# Side-chain chemistry at a minibinder interface with a Myb-like domain

A surface that mixes lysines and arginines with tryptophans, methionines and scattered acids poses a double problem: a binder must cover the nonpolar groups while finding partners for the charges it shields from water. Such a site, on a Myb-like domain-containing protein from Chlamydomonadales, was the target of a 69-residue helical minibinder. All structures and binding outcomes here were computed, with no experimental measurements behind them.

Target sequence: MLNHDGSINQDFFKPKRIVVLQPRSKWGPQQREALYKGLEVHGVGKWREIAADFLRGGKWDDTAVRMHAARLIGSQNLARYVGWKGDKATVEAEYAKNKAIGETTGCWKGGMLVDDCNGTLRKYLQAQGITQAAAR

Starting binder: DEEELEELLEIYGGEFDEDFLRFLLEMRKPIRELARAGLSEEEYEEEWDRLFRRYYNEFERRKEEEERQ

This is the structural model for those sequences.
């Protein structure tokens, strides 16, 4: 069959249209946008509430939501972010900051700040005045 | 196993590579126990970070040993 322009195109026309294949349990752009809204409304730490209010149609429990949020923020350790709220632009700015820190320290793994066994990241953050809630 | 990995692929999508998902399989039980413990938000994030760093640093060490060949 043909696309709108009359050419044969496999991307938009097949017996199986992609609209039906965007399952509620598969993480994609729609879920990512919903997570940004959840972080704006509920903030870091309220994973169950974010899942319930913004990701209701999927199989994402608090663990999955937390892991995806860590990627959006760019930090595996979220203790220093508990209670933090931010819209998408704010979260993206924080990601950019964390990526720069990761590239400087070498503590950038899987798209997130991840400290090593020597505490390289923690020491760097302390030296920069970026205080952790590590005493919590 | 393969069935659990396919489940994680749906949950985490293409945002995490397969090696990372296999690591998360190793953490799956401790993470579920943590989620059930009734911790405060601060306690949850502190324990989560402790568990993640423990398991992920060991995972990375194994990968580094493989790459040294």

Each variant was built from the working design, meaning the best design up to that point.

## E15D and W48Q

Binder loop residue E15 lay against target W27 and H68 and made a backbone hydrogen bond to R71, while W48, in helix 3, rested on target R66 and M67. Predicted binding under E15D and W48Q was improved.

D15 kept the R71 bond and added one to target W27. Q48 still touched R66 and hydrogen-bonded to target Q76, although both it and binder F20 lost contact with M67. The new bonds may have outweighed the lost packing. Both mutations entered the working design.

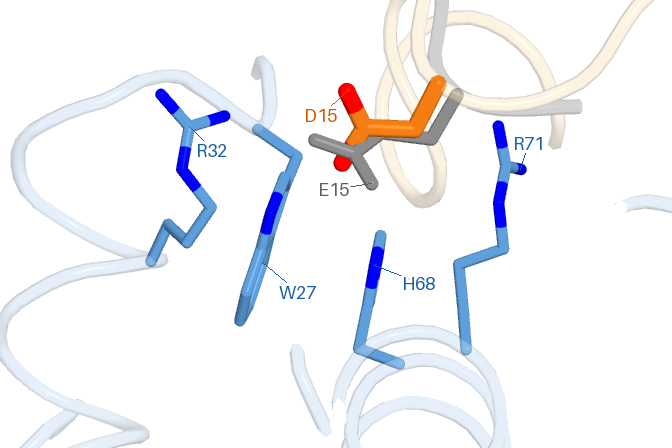
E15D near target W27, H68 and R71, with the old side chain gray, the new one orange and target residues blue. Only one of the repeated predictions is pictured each time, with dashes for its possible hydrogen bonds; some don't hold up in repeat predictions, and the text doesn't count them.

## Y12E and Y56K

Y12, in binder helix 1, covered target A64, M67 and H68, and Y56, in helix 3, leaned on target K109. With Y12E and Y56K, the binder was predicted to bind far worse.

No reliable arrangement of the complex emerged. Plausibly, glutamate suited the largely nonpolar patch poorly, and lysine was repelled by K109.

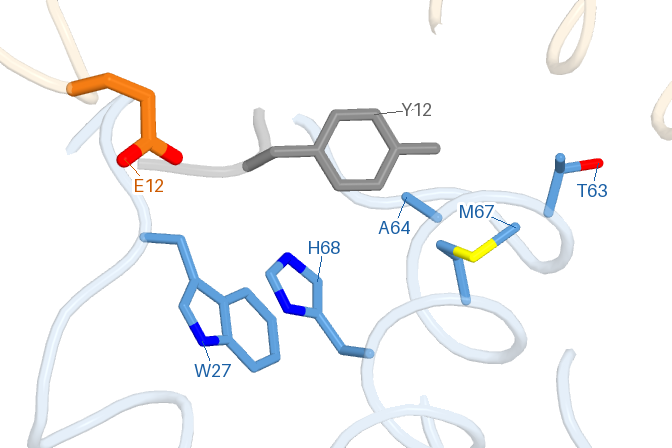
Y12E laid onto the earlier pose, near target A64, M67 and H68.

## G13K and E41R

Binder loop residue G13 only grazed target W27, whereas E41, in helix 3, touched target G45 and V82 and formed a salt bridge with K46. In simulations of the complex, the G13K/E41R variant was predicted to bind far less favorably than the working design.

Its placement was uncertain. Charge reversal beside target K46 was a likely cost, and losing glycine may also have strained the loop.

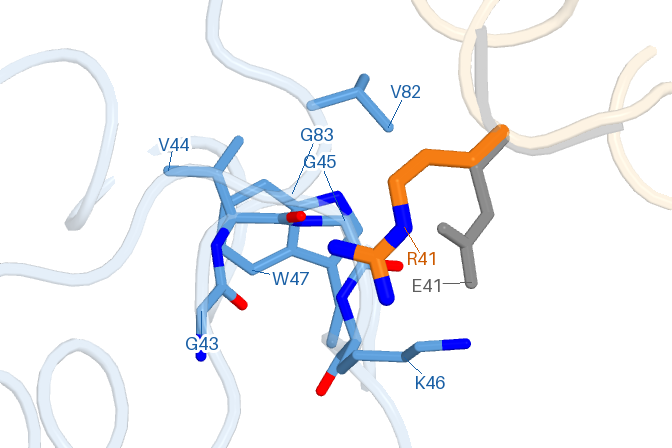
E41R superimposed on the earlier pose, beside target G45, K46 and V82.

## E10Q and D15K

E10, in binder helix 1, paired its backbone with that of target W27 and its charge with K59. Binder D15 hydrogen-bonded to target W27 and, through backbone, R71. Built from the working design, the E10Q/D15K variant was predicted to be much the weaker binder.

New contacts could not be assigned. Removing two acids and adding a lysine probably suited the neighborhood of target K59 and R71 poorly.

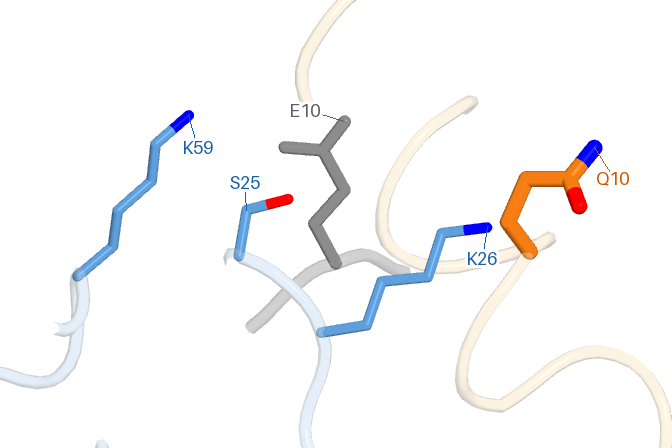
E10Q overlaid on the earlier pose, with target S25, K26 and K59.

## I11W and G13W

I11, in binder helix 1, sat against target W60 and made backbone hydrogen bonds to W60 and H68, while G13 skimmed target W27. I11W and G13W were expected to lower affinity sharply.

W11 spread over target W60, D61 and A64 but kept only the H68 bond, and W13 hardly engaged W27. The binder also lost the links from E10 to target K59, D15 to W27 and F16 to M67. The bulky rings apparently unsettled their neighbors.

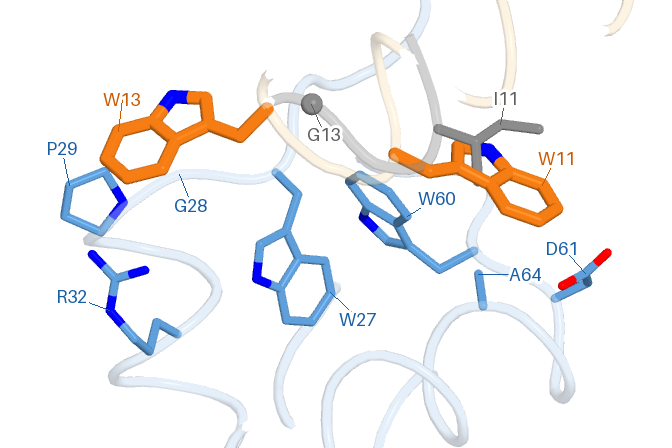
I11W and G13W with target W27, W60, D61 and A64.

## D15W and A35W

Binder D15 tied the loop to target W27 and R71, and A35, in helix 2, scarcely reached target R48, D62 and T63. Modelled binding under D15W and A35W was severely impaired.

The complex had no dependable geometry. Losing the small acid near R71, or crowding either site with an indole, could have been responsible.

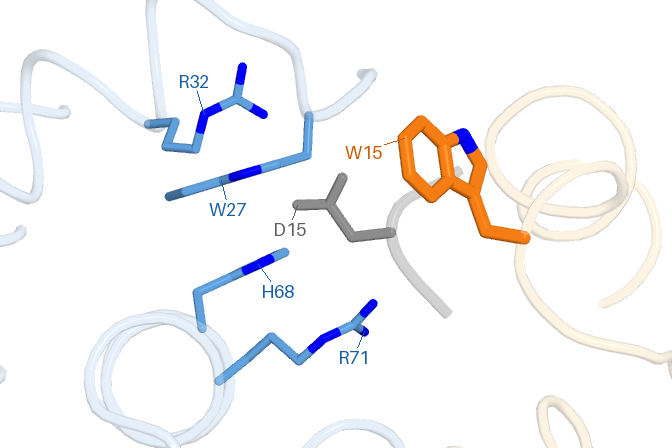
D15W placed on the earlier pose, among target W27, H68 and R71.

## R32K and E41K

Binder R32, in helix 2, brushed target D61, while E41 met target G45 and V82 and paired with K46. Once R32K and E41K were made, the binder was predicted to bind much worse.

K32 made no lasting contact, and K41 hydrogen-bonded to the backbone of target G45. Binder F16 gained contact with target H68, and binder Y44 bonded to target T63. These gains seemingly could not offset replacing a salt bridge with like charges.

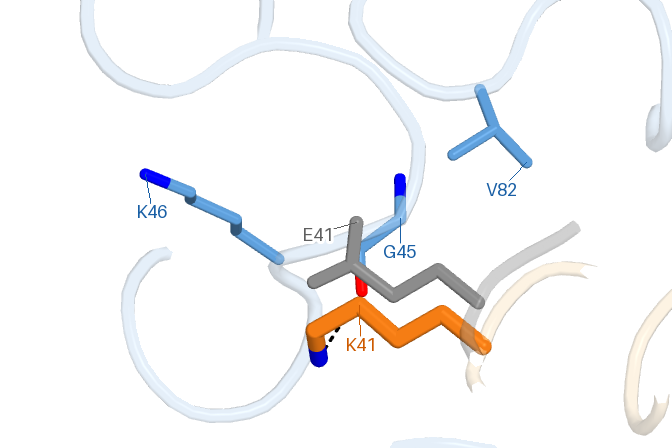
E41K beside target G45, K46 and V82.

## D15Y and D49Y

Binder D15 bonded to target W27 and R71, and D49, in helix 3, lay against target N77 and hydrogen-bonded to it. In the modelled complex, the D15Y/D49Y variant was predicted to bind much less favorably than the working design.

No trustworthy pose was found. Tyrosine can hydrogen-bond, but its hydroxyl lies far from the backbone and probably could not stand in for a compact carboxylate.

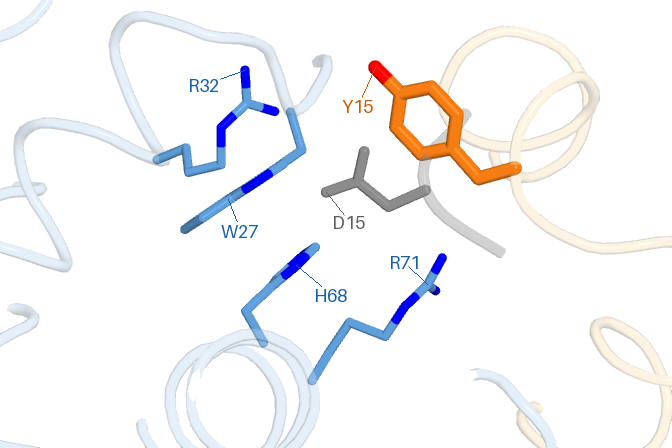
D15Y laid onto the earlier pose, near target W27, H68 and R71.

## A35V and E45R

Binder A35 lay at the fringe of target R48, D62 and T63. E45, in helix 3, formed a salt bridge with target R66, hydrogen-bonded to W47 and touched L78 and A79. The A35V/E45R variant was computed to be a far weaker binder than the working design.

Neither new residue held a steady contact. The binder shifted, losing the E10 bridge to target K59, the I11 bond to W60 and the I31 contact with T63. Repulsion between binder R45 and target R66 was a likely contributor.

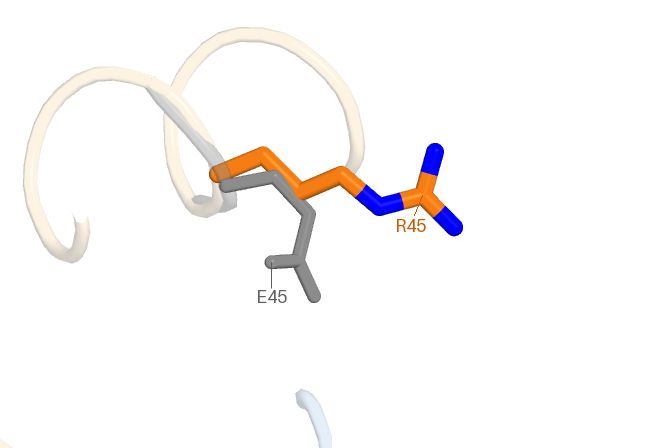
E45R with the old binder laid onto the new pose and no target residue close enough to draw.

## Y44F and E45D

In binder helix 3, Y44 lightly touched target T63 and R66, while E45 engaged target W47, R66, L78 and A79. Y44F and E45D were expected to lower affinity greatly.

The binder could not be placed with confidence. Aspartate kept the charge but may have been too short to reach both W47 and R66, although the missing tyrosine hydroxyl could also have mattered.

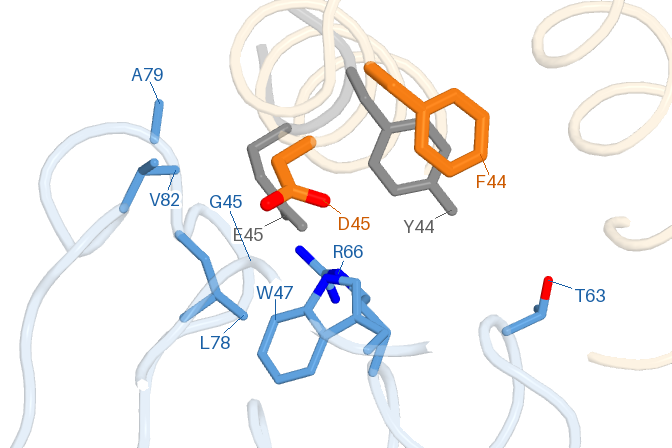
E45D and Y44F on the earlier pose, with target W47, T63 and R66.

## E45F and E46H

Binder E45 linked target W47 and R66, and its helix neighbor E46 rested on target A79. Predicted binding under E45F and E46H was strongly impaired.

F45 contacted target W47, R66, L78, A79 and V82, with a backbone hydrogen bond to R66, and H46 stayed on A79. Despite gains elsewhere, the salt bridge to R66 vanished, as did that between binder E41 and target K46. Broader packing appeared to be a poor substitute for charge pairing.

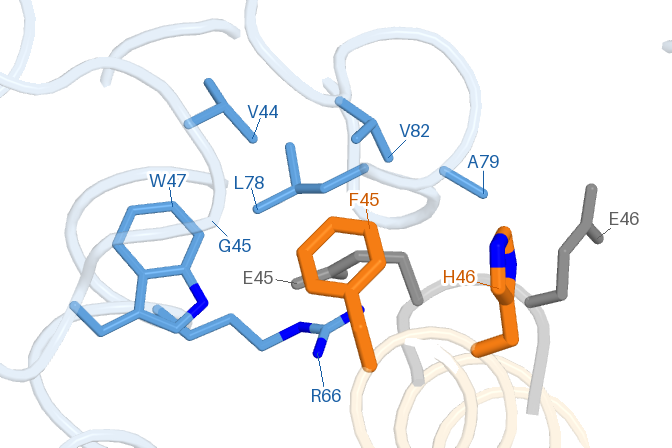
E45F and E46H among target W47, R66, L78, A79 and V82.

## F16E and Y56D

Binder loop residue F16 lay across target M67 and R71, and Y56 against target K109. With F16E and Y56D, the binder was predicted to bind far worse.

Its position was unresolved. Although both acids had positive partners nearby, these sites may have depended on aromatic rings covering methionine and the hydrocarbon stems of the basic side chains.

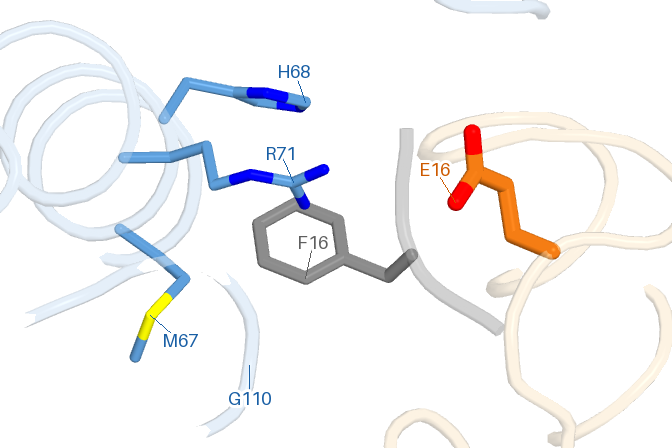
F16E superimposed on the earlier pose, near target M67, H68 and R71.

## E41Y and R53K

Binder E41 paired with target K46 and touched G45 and V82, while R53, further along helix 3, lay against target D115. In simulations, the E41Y/R53K variant was predicted to bind less favorably than the working design.

Y41 retained G45 and V82 but lost K46, and K53 stayed on D115. Binder E45 traded its hydrogen bond to target W47 for one to the L78 backbone. The missing salt bridge again offered a plausible explanation.

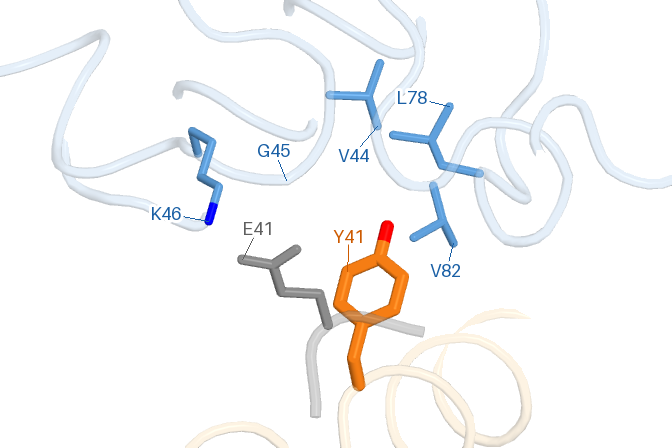
E41Y with target G45, K46 and V82.

## A35K and S40G

Binder A35 made only glancing contact with target R48, D62 and T63, and S40, in the loop before helix 3, had no steady partner. The A35K/S40G variant was predicted to be a stronger binder than the working design.

K35 formed a salt bridge with target D62 and a hydrogen bond with T63, which probably outweighed losses that included binder E10's bridge to target K59. G40 stayed clear of the target but might have eased the turn. Both mutations were carried forward.

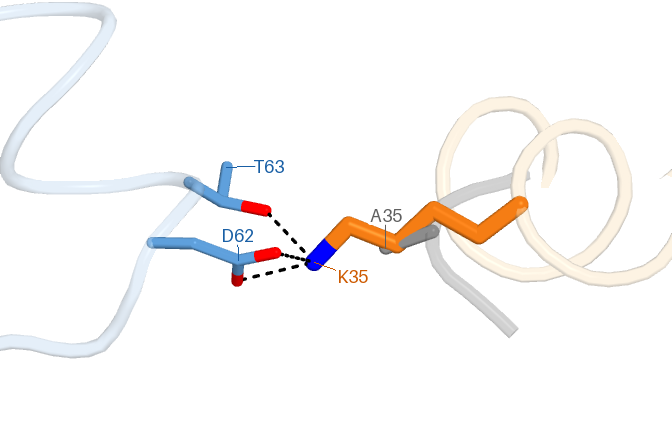
A35K beside target D62 and T63.

## F16I and E46K

Binder F16 covered target M67 and R71, while E46 touched target A79 and now hydrogen-bonded to N77. F16I and E46K were expected to lower affinity steeply.

I16 made no stable contact, and the new lysine merely grazed A79. Binder D15 also lost its backbone bond to target R71, suggesting that the flat phenyl ring had helped seat the loop.

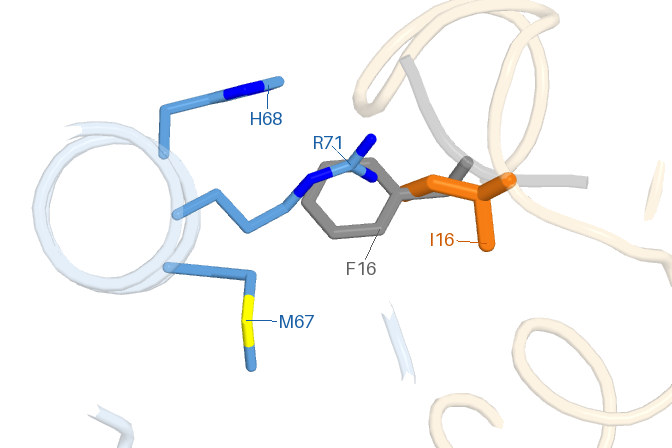
F16I near target M67, H68 and R71.

## E42R and N57D

In binder helix 3, E42 rested on target A79, and N57 brushed target D116 and C117. Computed binding under E42R and N57D was improved.

R42 hydrogen-bonded to the A79 backbone and lay along target A79 and V82, whereas D57 scarcely touched target K109. The binder regained the E10 bridge to target K59, the E41 packing against K46 and the E45 bond to W47. Arginine's reach and hydrogen-bond donors may have helped, though neither mutation was tested alone. Both joined the working design.

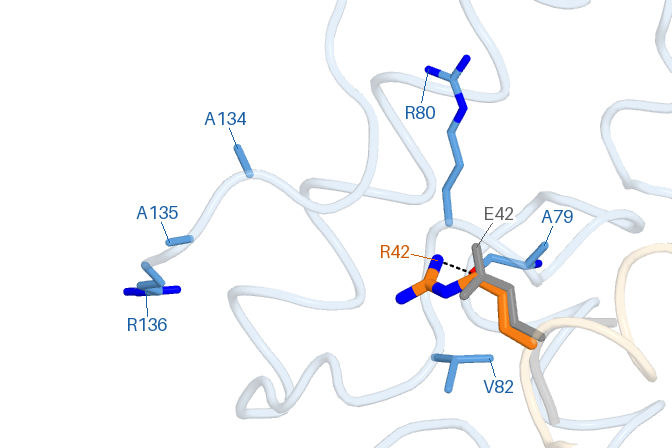
E42R with target A79, R80 and V82.

## F23M and R53Q

F23, in binder helix 2, had no persistent target contact, while R53 lay against target V114 and D115. With F23M and R53Q, the binder was predicted to bind worse.

M23 remained unengaged. Q53 touched D115 and bonded to its backbone but left V114. Amid other rearrangements, binder D15 and Q48 lost hydrogen bonds to target W27 and R66, respectively. Arginine's length may have mattered, but the local contacts did not explain these distant losses.

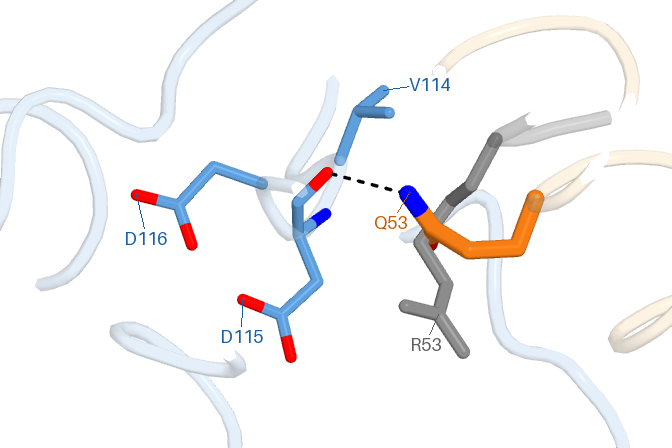
R53Q beside target V114, D115 and D116.

## The design with E15D, A35K, S40G, E42R, W48Q and N57D

The best design carried these six mutations. Its interface was modelled with confidence, and its predicted binding was far better than that of the starting binder.

Final binder: DEEELEELLEIYGGDFDEDFLRFLLEMRKPIRELKRAGLGEREYEEEQDRLFRRYYDEFERRKEEEERQ

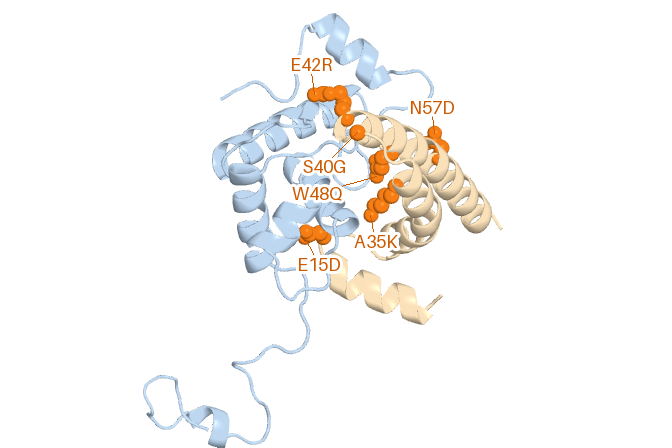
The final complex, with the target pale blue, the binder pale orange and side chains that differ from the start as orange spheres.

## What the predictions favored

Because mutations came in pairs, preferences at single positions remained inferences. The predictions favored binder charges matched to their local partners: glutamate at 45 for target R66 and W47, at 41 for K46 and at 10 for K59, and lysine at 35 for D62. Hydrogen bonds came from aspartate at binder position 15 (target W27 and R71), glutamine at 48 (R66 and Q76), aspartate at 49 (N77) and arginine at 42 (the A79 backbone).

For packing, they favored isoleucine at binder position 11 against target W60, and aromatic rings at 12 and 16 around target M67. Binder F52, R53 and Y56 covered the region of target K109, V114 and D115.

They disfavored variants that removed or reversed the charges at binder positions 41 and 45, shortened E45, put bulky or basic residues at 13 or 15, enlarged I11, replaced R53, or gave up the rings at 12, 16 and 56.